Researcher: The target is a DUF1617 family protein from Bacillaceae: MIVKIENKYLEQAIDLLFHLSLKGKKSRHRTKLIRKMSERLQEVDEQRVELAKEHAKKDEDGEPVKIDGGKRFDIEDQEAFNHDLKELYEEQLVLDGGDNQGMLKTIRDVLLNCDKEFSGQEAAVYDYLCDQFEGGEA

The starting nanobody, numbered sequentially along its chain, is: QVQLQESGGGLVQPGGSLRLSCIASGRTLITYVIGWFRQVPGKERTFVSGINWFLGTTYYVNSVKGRFTISRDRAKNTVYLQMNSLKPEDTAVYYCAAERFLSGEPYWGQGTQVTVSS

Backbone model:
Amino acid sequence: MIVKIENKYLEQAIDLLFHLSLKGKKSRHRTKLIRKMSERLQEVDEQRVELAKEHAKKDEDGEPVKIDGGKRFDIEDQEAFNHDLKELYEEQLVLDGGDNQGMLKTIRDVLLNCDKEFSGQEAAVYDYLCDQFEGGEA
Amino acid sequence: QVQLQESGGGLVQPGGSLRLSCIASGRTLITYVIGWFRQVPGKERTFVSGINWFLGTTYYVNSVKGRFTISRDRAKNTVYLQMNSLKPEDTAVYYCAAERFLSGEPYWGQGTQVTVSS
């Protein structure tokens, strides 16, 4: 069983999974999945910072120029940066069967048998997760 | 939305210590990095320290590494900044901030004054 989740959905997926009322093995496996997603989300943020440094204007010493209290980089070509950022956000977290098989099966069953009602963006995220856990490659 | 309330600022001599607190309310913090920025009058806010709420990963600007320690209490929805070995250049208004990774929109507290003076 292989589950693939685009980076851009990780934050909303974590929110959705966190608010499911689960106990026992289902709760433990949900927490394990959230941890893997959270670790990936942190990695993606680090990669975004590196992309921003690559696209930043450089000072006389060749260092990236910072703005907004050092929180952001002064981007030279915003369109080029947005293109690379879009690619990063569309890359997928790949969860394979190996040591994850029990967790993936448990969470698939949780999602497909979920009786919680979702609306709006939460429903879209729920539908996406169901599609990804049903074994479709996207 | 997230509401942030800082406390713990004050006047302290060089070499002294203060502990800042930031209480967060309004929503779950599981996908947030919460931390501290500081501002000297006439200058922009600059990053000091942050903590990934769920994972516990900590971040520090180089000038405070080894002197400041950030931590969180998940039961109280509170982030602490323990500031040791304080120097006059640490004098600033300290702001608590909360950011979601993908949304990029920060929430800010009202600020607390820290003054390090002889």
């Amino acid at each position: 069983m292989i589950v693939k989740i685009e980076n851009k959905y990780l934050e909303q997926a974590i929110d959705l999974l966190f608010h499911l009322s689960l106990k026992g093995k289902k709760s433990r496996h949900r927490t394990k999945l959230i941890r893997k997603m959270s670790e990936r989300l942190q990695e993606v943020d680090e990669q975004r910072v590196e992309l921003a440094k690559e696209h930043a204007k450089k000072d006389e010493d060749g260092e990236p120029v910072k703005i907004d209290g050092g929180k952001r980089f002064d981007i030279e070509d915003q369109e080029a940066f947005n293109h690379d950022l879009k690619e990063l956000y569309e890359e997928q977290l790949v969860l394979d069967g190996g040591d994850n098989q029990g967790m993936l099966k448990t969470i698939r069953d949780v999602l497909l048998n979920c009786d919680k009602e979702f609306s709006g963006q939460e429903a879209a995220v729920y539908d996406y997760l169901c599609d990804q856990f049903e074994g479709g490659e996207a | 939305q997230v509401q942030l309330q800082e406390s713990g600022g004050g006047l302290v001599q060089p070499g002294g210590s203060l502990r800042l607190s930031c209480i967060a309310s309004g929503r779950t913090l599981i996908t947030y990095v919460i931390g501290w920025f500081r501002q000297v009058p006439g200058k922009e806010r600059t990053f000091v320290s942050g903590i990934n709420w769920f994972l516990g990963t900590t971040y520090y600007v180089n000038s405070v590494k080894g002197r400041f320690t950030i931590s969180r209490d998940r039961a109280k929805n509170t982030v602490y900044l323990q500031m040791n070995s304080l120097k006059p250049e640490d004098t600033a208004v300290y702001y608590c901030a909360a950011e979601r990774f993908l949304s990029g929109e920060p929430y800010w507290g009202q600020g607390t004054q820290v003054t390090v003076s002889s």

Modeller: Every structure and every effect on binding discussed here is computed, not measured.

Researcher: What do p.Leu55Phe and p.Tyr59Arg do in the binder's CDR2?

Modeller: They are predicted to be strongly deleterious. In the parent sequence, Leu55 rests against target Ser38, Glu39 and Gln42, while Tyr59 hydrogen-bonds to that glutamine. The variant cannot be placed reliably, so crowding or a lost bond is only a possible explanation.

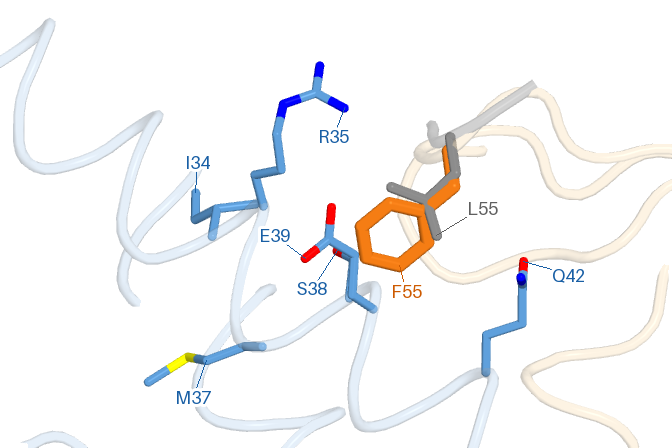
The p.Leu55Phe change laid onto the parent's pose, with the old side chain gray, the new one orange, and target residues including Ser38, Glu39 and Gln42 blue. In every panel, a dashed line is a polar contact in that particular model; the text follows the consensus of the predictions, so the two can differ.

Researcher: What about p.Asn52Arg with p.Thr57Ser?

Modeller: That variant ranks far lower. Both original residues hydrogen-bond to target Gln42. No dependable pose emerges, but a long arginine may not fit where the short asparagine does.

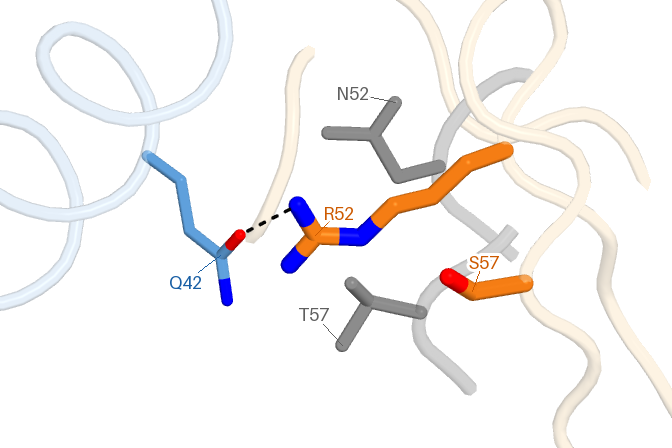
The p.Asn52Arg and p.Thr57Ser changes beside target Gln42.

Researcher: And p.Ile34Val in CDR1 with p.Phe101Leu in CDR3?

Modeller: This is a better predicted binder and becomes the parent sequence. Binder position 34 has no stable target contact either way. Leu101 keeps phenylalanine's packing against target Leu41 and Asp45 and its backbone hydrogen bond to Glu11. The smaller side chain may fit more comfortably, but the contacts do not show which change helps.

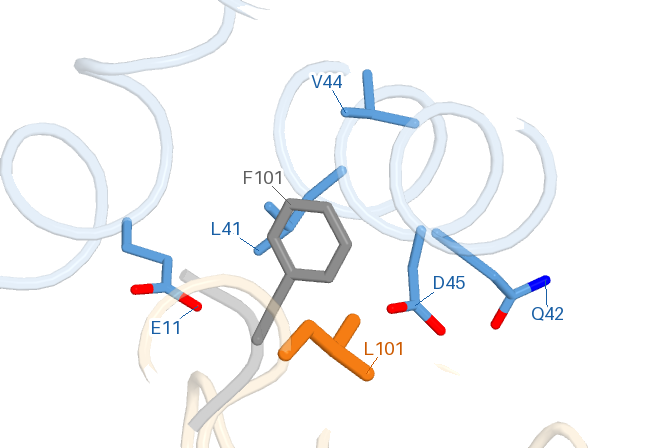
The p.Phe101Leu change among target Glu11, Leu41 and Asp45.

Researcher: How do p.Ile30Asn, p.Val33Ile and p.Phe54Tyr fare?

Modeller: Together they are predicted to be neutral and are not kept. In CDR1, Asn30 retains target Phe18 but gives up Ile14 and Ile34, while binder Ile33 grazes target Asp45. In CDR2, Tyr54 meets target Ile34, Arg35 and Ser38 as phenylalanine does. Added packing elsewhere may offset the loss of CDR3 hydrogen bonds to target Glu11.

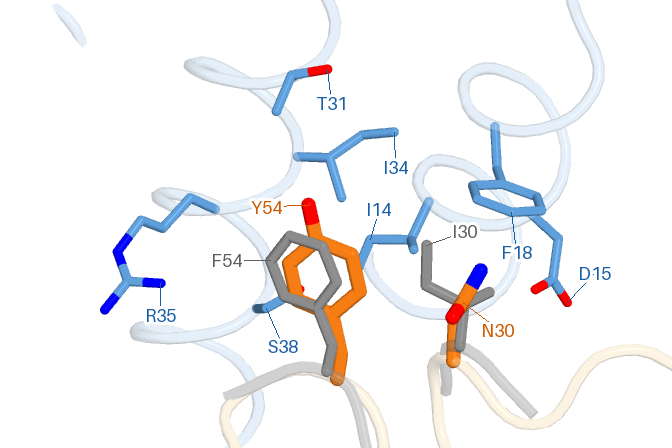
The p.Phe54Tyr and p.Ile30Asn changes near target Ile14, Phe18, Ile34 and Arg35.

Researcher: Suppose p.Ile30Asn and p.Phe54Tyr come with p.Pro106Leu instead?

Modeller: That combination ranks higher and is carried forward. Binder Thr28, Thr31 and Leu102 gain packing against target His19, Leu41 and Val44, respectively, as in the previous variant, but now the Glu11 bonds survive, which may explain the difference. In CDR3, Leu106 just brushes target Lys71, where proline makes no lasting contact.

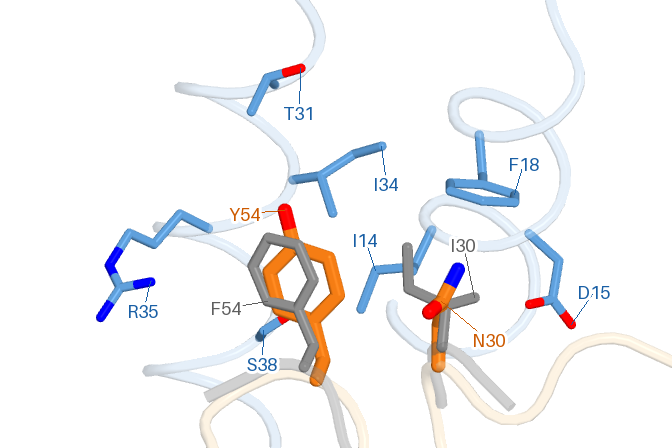
The p.Phe54Tyr and p.Ile30Asn changes with target Phe18, Ile34, Arg35 and Ser38.

Researcher: What happens with p.Arg100Tyr and p.Leu101Asn?

Modeller: The calculation strongly disfavors them. The parent's Arg100 forms salt bridges with target Glu11 and Asp15, and its Leu101 lies against target Leu41 and Asp45. The variant's placement is uncertain, but it plausibly suffers from losing both a complementary charge and nonpolar packing.

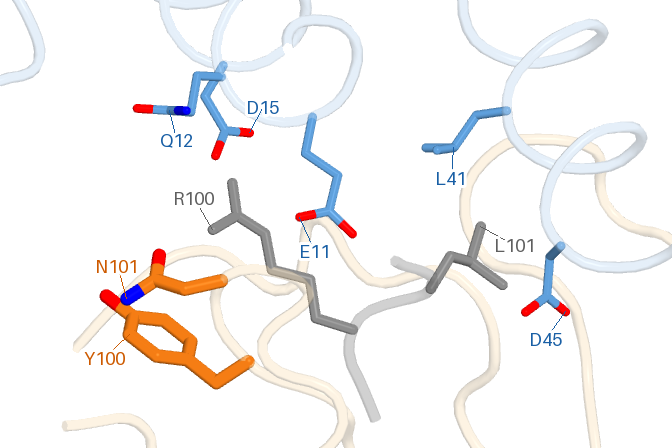
The p.Leu101Asn and p.Arg100Tyr changes laid onto the parent's pose near target Glu11, Asp15 and Leu41.

Researcher: And p.Asn52Ser, p.Leu101Ile and p.Leu102Tyr?

Modeller: They give a much poorer predicted binder. Ser52 loses the hydrogen bond to target Gln42, and Ile101 keeps its packing but loses its backbone bond to target Glu11. Tyr102 leaves target Leu41 and Val44 and meets Lys8, suggesting that the ring does not fit leucine's site. Binder Arg100 also loses its bridge to target Asp15.

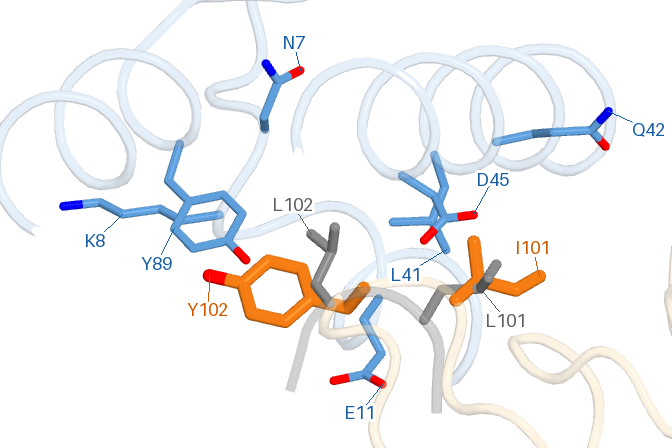
The p.Leu102Tyr and p.Leu101Ile changes among target Lys8, Glu11, Leu41 and Tyr89.

Researcher: How does p.Leu101Arg do with p.Leu102Val?

Modeller: The pair ranks far lower. Arg101 gains a salt bridge to target Asp45, but the shorter Val102 no longer packs against target Leu41, Val44 or Tyr89. Binder Leu55 and Thr57 also disengage from target Gln42. These losses seem to outweigh the new charge pair.

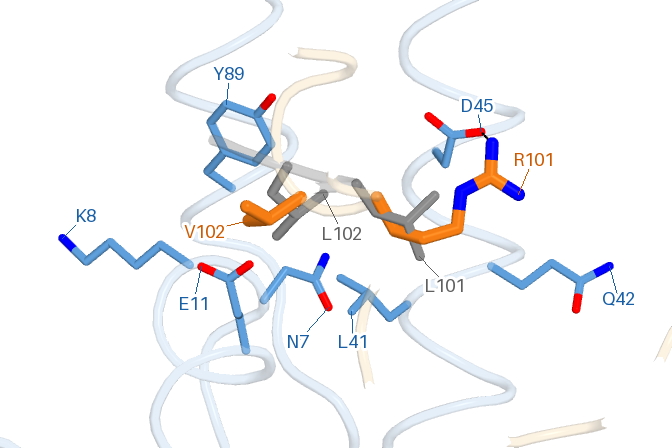
The p.Leu102Val and p.Leu101Arg changes near target Glu11, Leu41, Asp45 and Tyr89.

Researcher: What if p.Leu101Arg accompanies p.Arg27Ala and p.Glu99Asp?

Modeller: The predicted effect is neutral, so the parent sequence stays. Binder positions 27 and 99 lose salt bridges to target Asp15 and Lys71, respectively. Arg101 pairs with target Asp45, though it leaves Leu41 and approaches the like-charged Arg48. Arginine is thus tolerable here, which casts suspicion on Val102 in the previous variant.

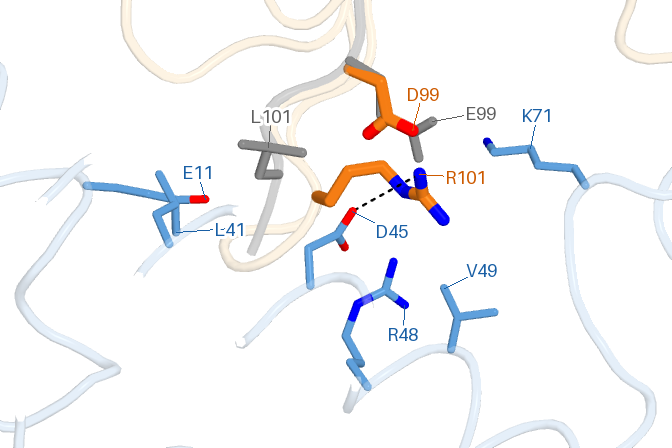
The p.Leu101Arg and p.Glu99Asp changes with target Asp45, Arg48 and Lys71.

Researcher: What comes of p.Thr31Arg, p.Arg100Lys and p.Leu106Glu?

Modeller: They are predicted to be highly deleterious. The parent's small Thr31 nestles against target Glu11, Ile14 and Leu41, where arginine may be too bulky. Lys100 keeps the charge but may not reproduce arginine's bridging, and Glu106 replaces a marginal contact. Without a trustworthy pose, the cause stays open.

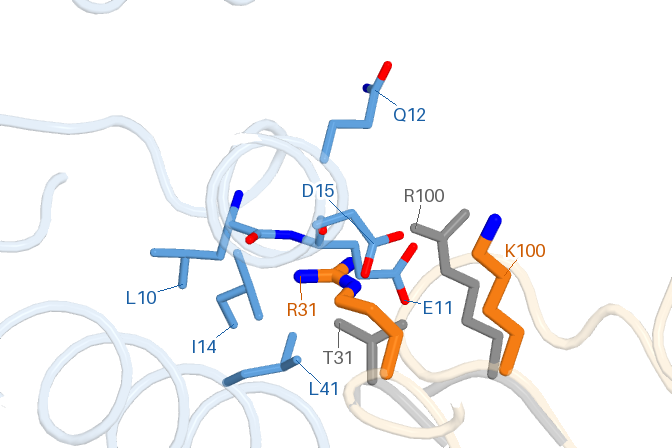
The p.Thr31Arg and p.Arg100Lys changes laid onto the parent's pose near target Glu11, Ile14 and Asp15.

Researcher: And p.Arg27Asn, p.Tyr54Trp and p.Arg100Leu?

Modeller: This variant is heavily disfavored by the calculation, and its position on the target is unresolved. It removes two arginines that pair with the acidic patch of target Glu11 and Asp15, a likely cost. Tryptophan may also be too large against target Ile34, Arg35 and Ser38.

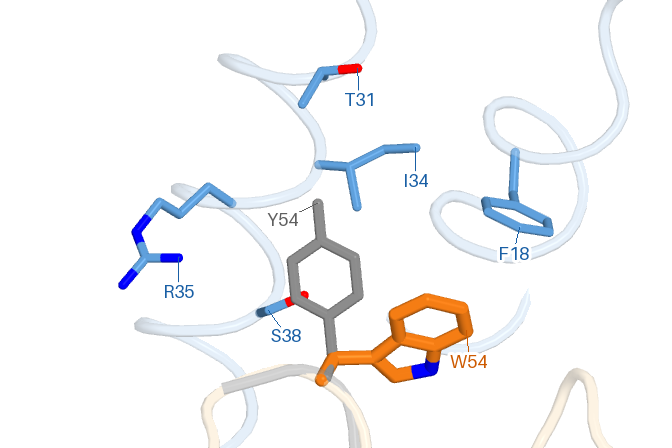
The p.Tyr54Trp change laid onto the parent's pose beside target Ile34, Arg35 and Ser38.

Researcher: How about p.Asn52Thr with p.Ser103Gln?

Modeller: They rank far below the parent sequence. Asn52 and Ser103 hydrogen-bond to target Gln42 and Glu11, respectively. No reliable complex is predicted for the variant; both replacements are polar, but their different reach may spoil those bonds.

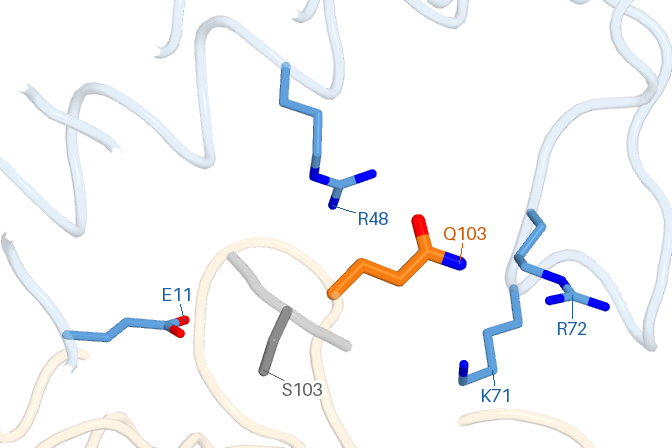
The p.Ser103Gln change laid onto the parent's pose near target Glu11, Arg48 and Lys71.

Researcher: What do p.Asn52Leu and p.Leu102Tyr give?

Modeller: A far poorer predicted binder. Leu52 touches target Gln42, but its side chain cannot hydrogen-bond. Tyr102 again trades target Leu41 and Val44 for Lys8, and binder Thr28 loses target Phe18 and His19. Either change could be responsible.

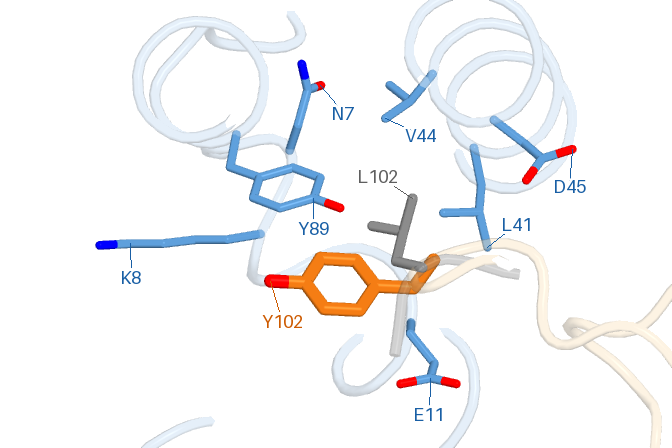
The p.Leu102Tyr change among target Lys8, Leu41, Val44 and Tyr89.

Researcher: And p.Thr28Phe, p.Leu55Ser and p.Leu101Lys?

Modeller: The calculation strongly disfavors this set, which has no convincing pose. All three original residues provide packing: Thr28 against target Phe18 and His19, the leucines along the target helix from Ser38 to Asp45. Added bulk at 28, lost bulk at 55 or charge at 101 could each disturb it.

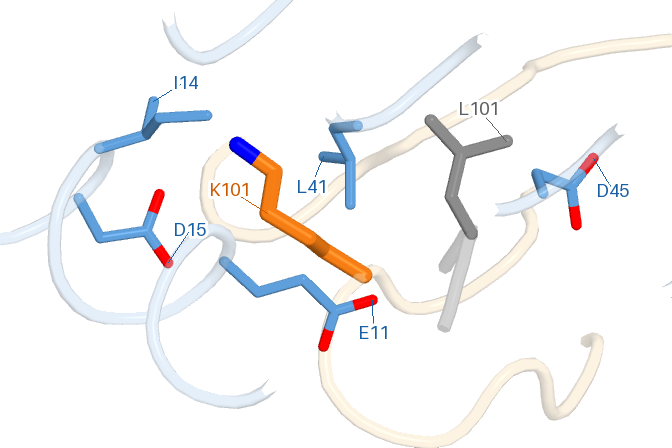
The p.Leu101Lys change laid onto the parent's pose near target Glu11, Leu41 and Asp45.

Researcher: What about p.Val33Ile with the reversion p.Tyr54Phe?

Modeller: The pair is predicted to be beneficial and joins the parent sequence. Ile33 now lightly touches target Asp45, and Phe54 keeps target Ile34 and Arg35 but not Ser38. Binder Glu99 gains a salt bridge, and Leu101 a backbone hydrogen bond, to target Arg48. Against that, Glu99 nears target Asp45, and CDR3 loses backbone bonds to target Glu11 and its bridge to Asp15. This exchange does not clearly explain the gain.

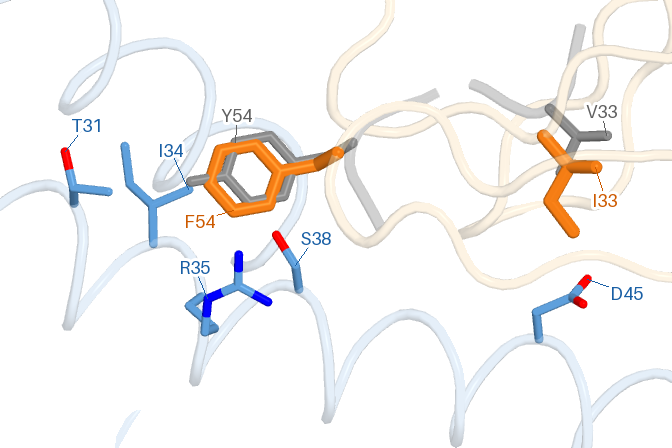
The p.Tyr54Phe and p.Val33Ile changes with target Ile34, Arg35, Ser38 and Asp45.

Researcher: How do p.Asn52Ser, p.Tyr59Leu and p.Leu101Lys compare?

Modeller: They rank much lower. Binder positions 52, 57 and 59 all lose their hydrogen bonds to target Gln42. Lys101 forms its own bond to that glutamine while losing the backbone bond to target Arg48, apparently a poor substitute for the CDR2 network.

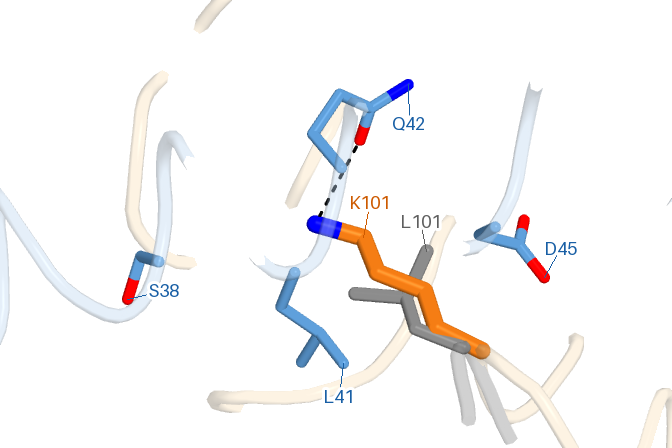
The p.Leu101Lys change beside target Leu41, Gln42 and Asp45.

Researcher: And p.Phe54Tyr with p.Leu101Ile?

Modeller: They are predicted to be neutral and are not adopted. Tyr54 regains target Ser38, while Ile101 keeps leucine's packing and switches its backbone bond from target Arg48 to Glu11. New framework contacts with target Gly69 and Lys71 may balance the loss of binder Tyr59's hydrogen bond and Glu99's salt bridge.

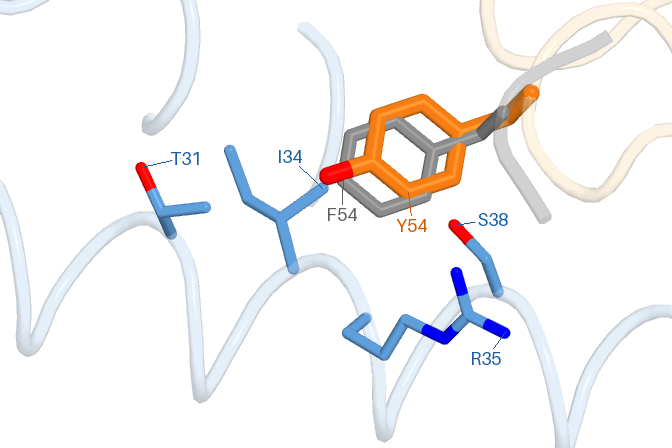
The p.Phe54Tyr change against target Ile34, Arg35 and Ser38.

Researcher: Which design is best overall?

Modeller: The one carrying p.Ile30Asn, p.Val33Ile, p.Ile34Val, p.Phe101Leu and p.Pro106Leu. It ranks far higher than the start, and its interface is confidently predicted.

Its sequence is: QVQLQESGGGLVQPGGSLRLSCIASGRTLNTYIVGWFRQVPGKERTFVSGINWFLGTTYYVNSVKGRFTISRDRAKNTVYLQMNSLKPEDTAVYYCAAERLLSGELYWGQGTQVTVSS

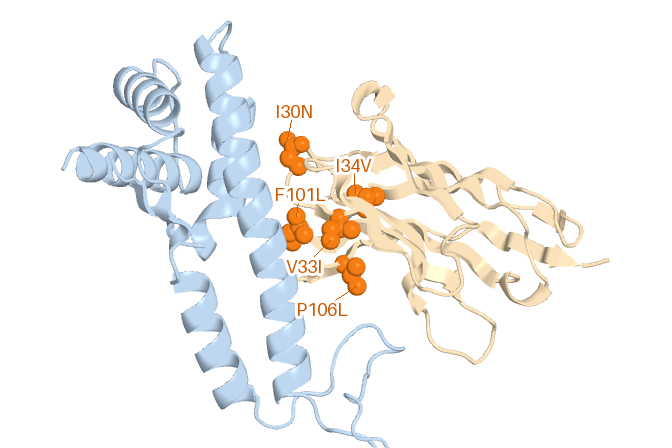
The whole final complex, with the target pale blue, the binder pale orange and side chains that differ from the start as orange spheres.

Researcher: What does this target want from a binder?

Modeller: The predictions favor hydrogen-bonding side chains around target Gln42, supplied by binder Asn52, Thr57 and Tyr59, with Leu55 and either phenylalanine or tyrosine at 54 packing alongside. In CDR3, they favor Arg100 and Ser103 near the acidic target Glu11, a medium aliphatic residue at 101 against target Leu41 and Asp45, and Leu102 against target Leu41 and Tyr89. In CDR1, compact threonines at 28 and 31 cover target Phe18 and Ile14.

The calculation disfavors every variant that replaces binder Asn52, Leu55, Tyr59, Arg100 or Leu102, or enlarges those CDR1 threonines, although such changes always come with others, so individual blame is inferred. The favored designs leave these residues intact and adjust position 101 and the edges of the interface.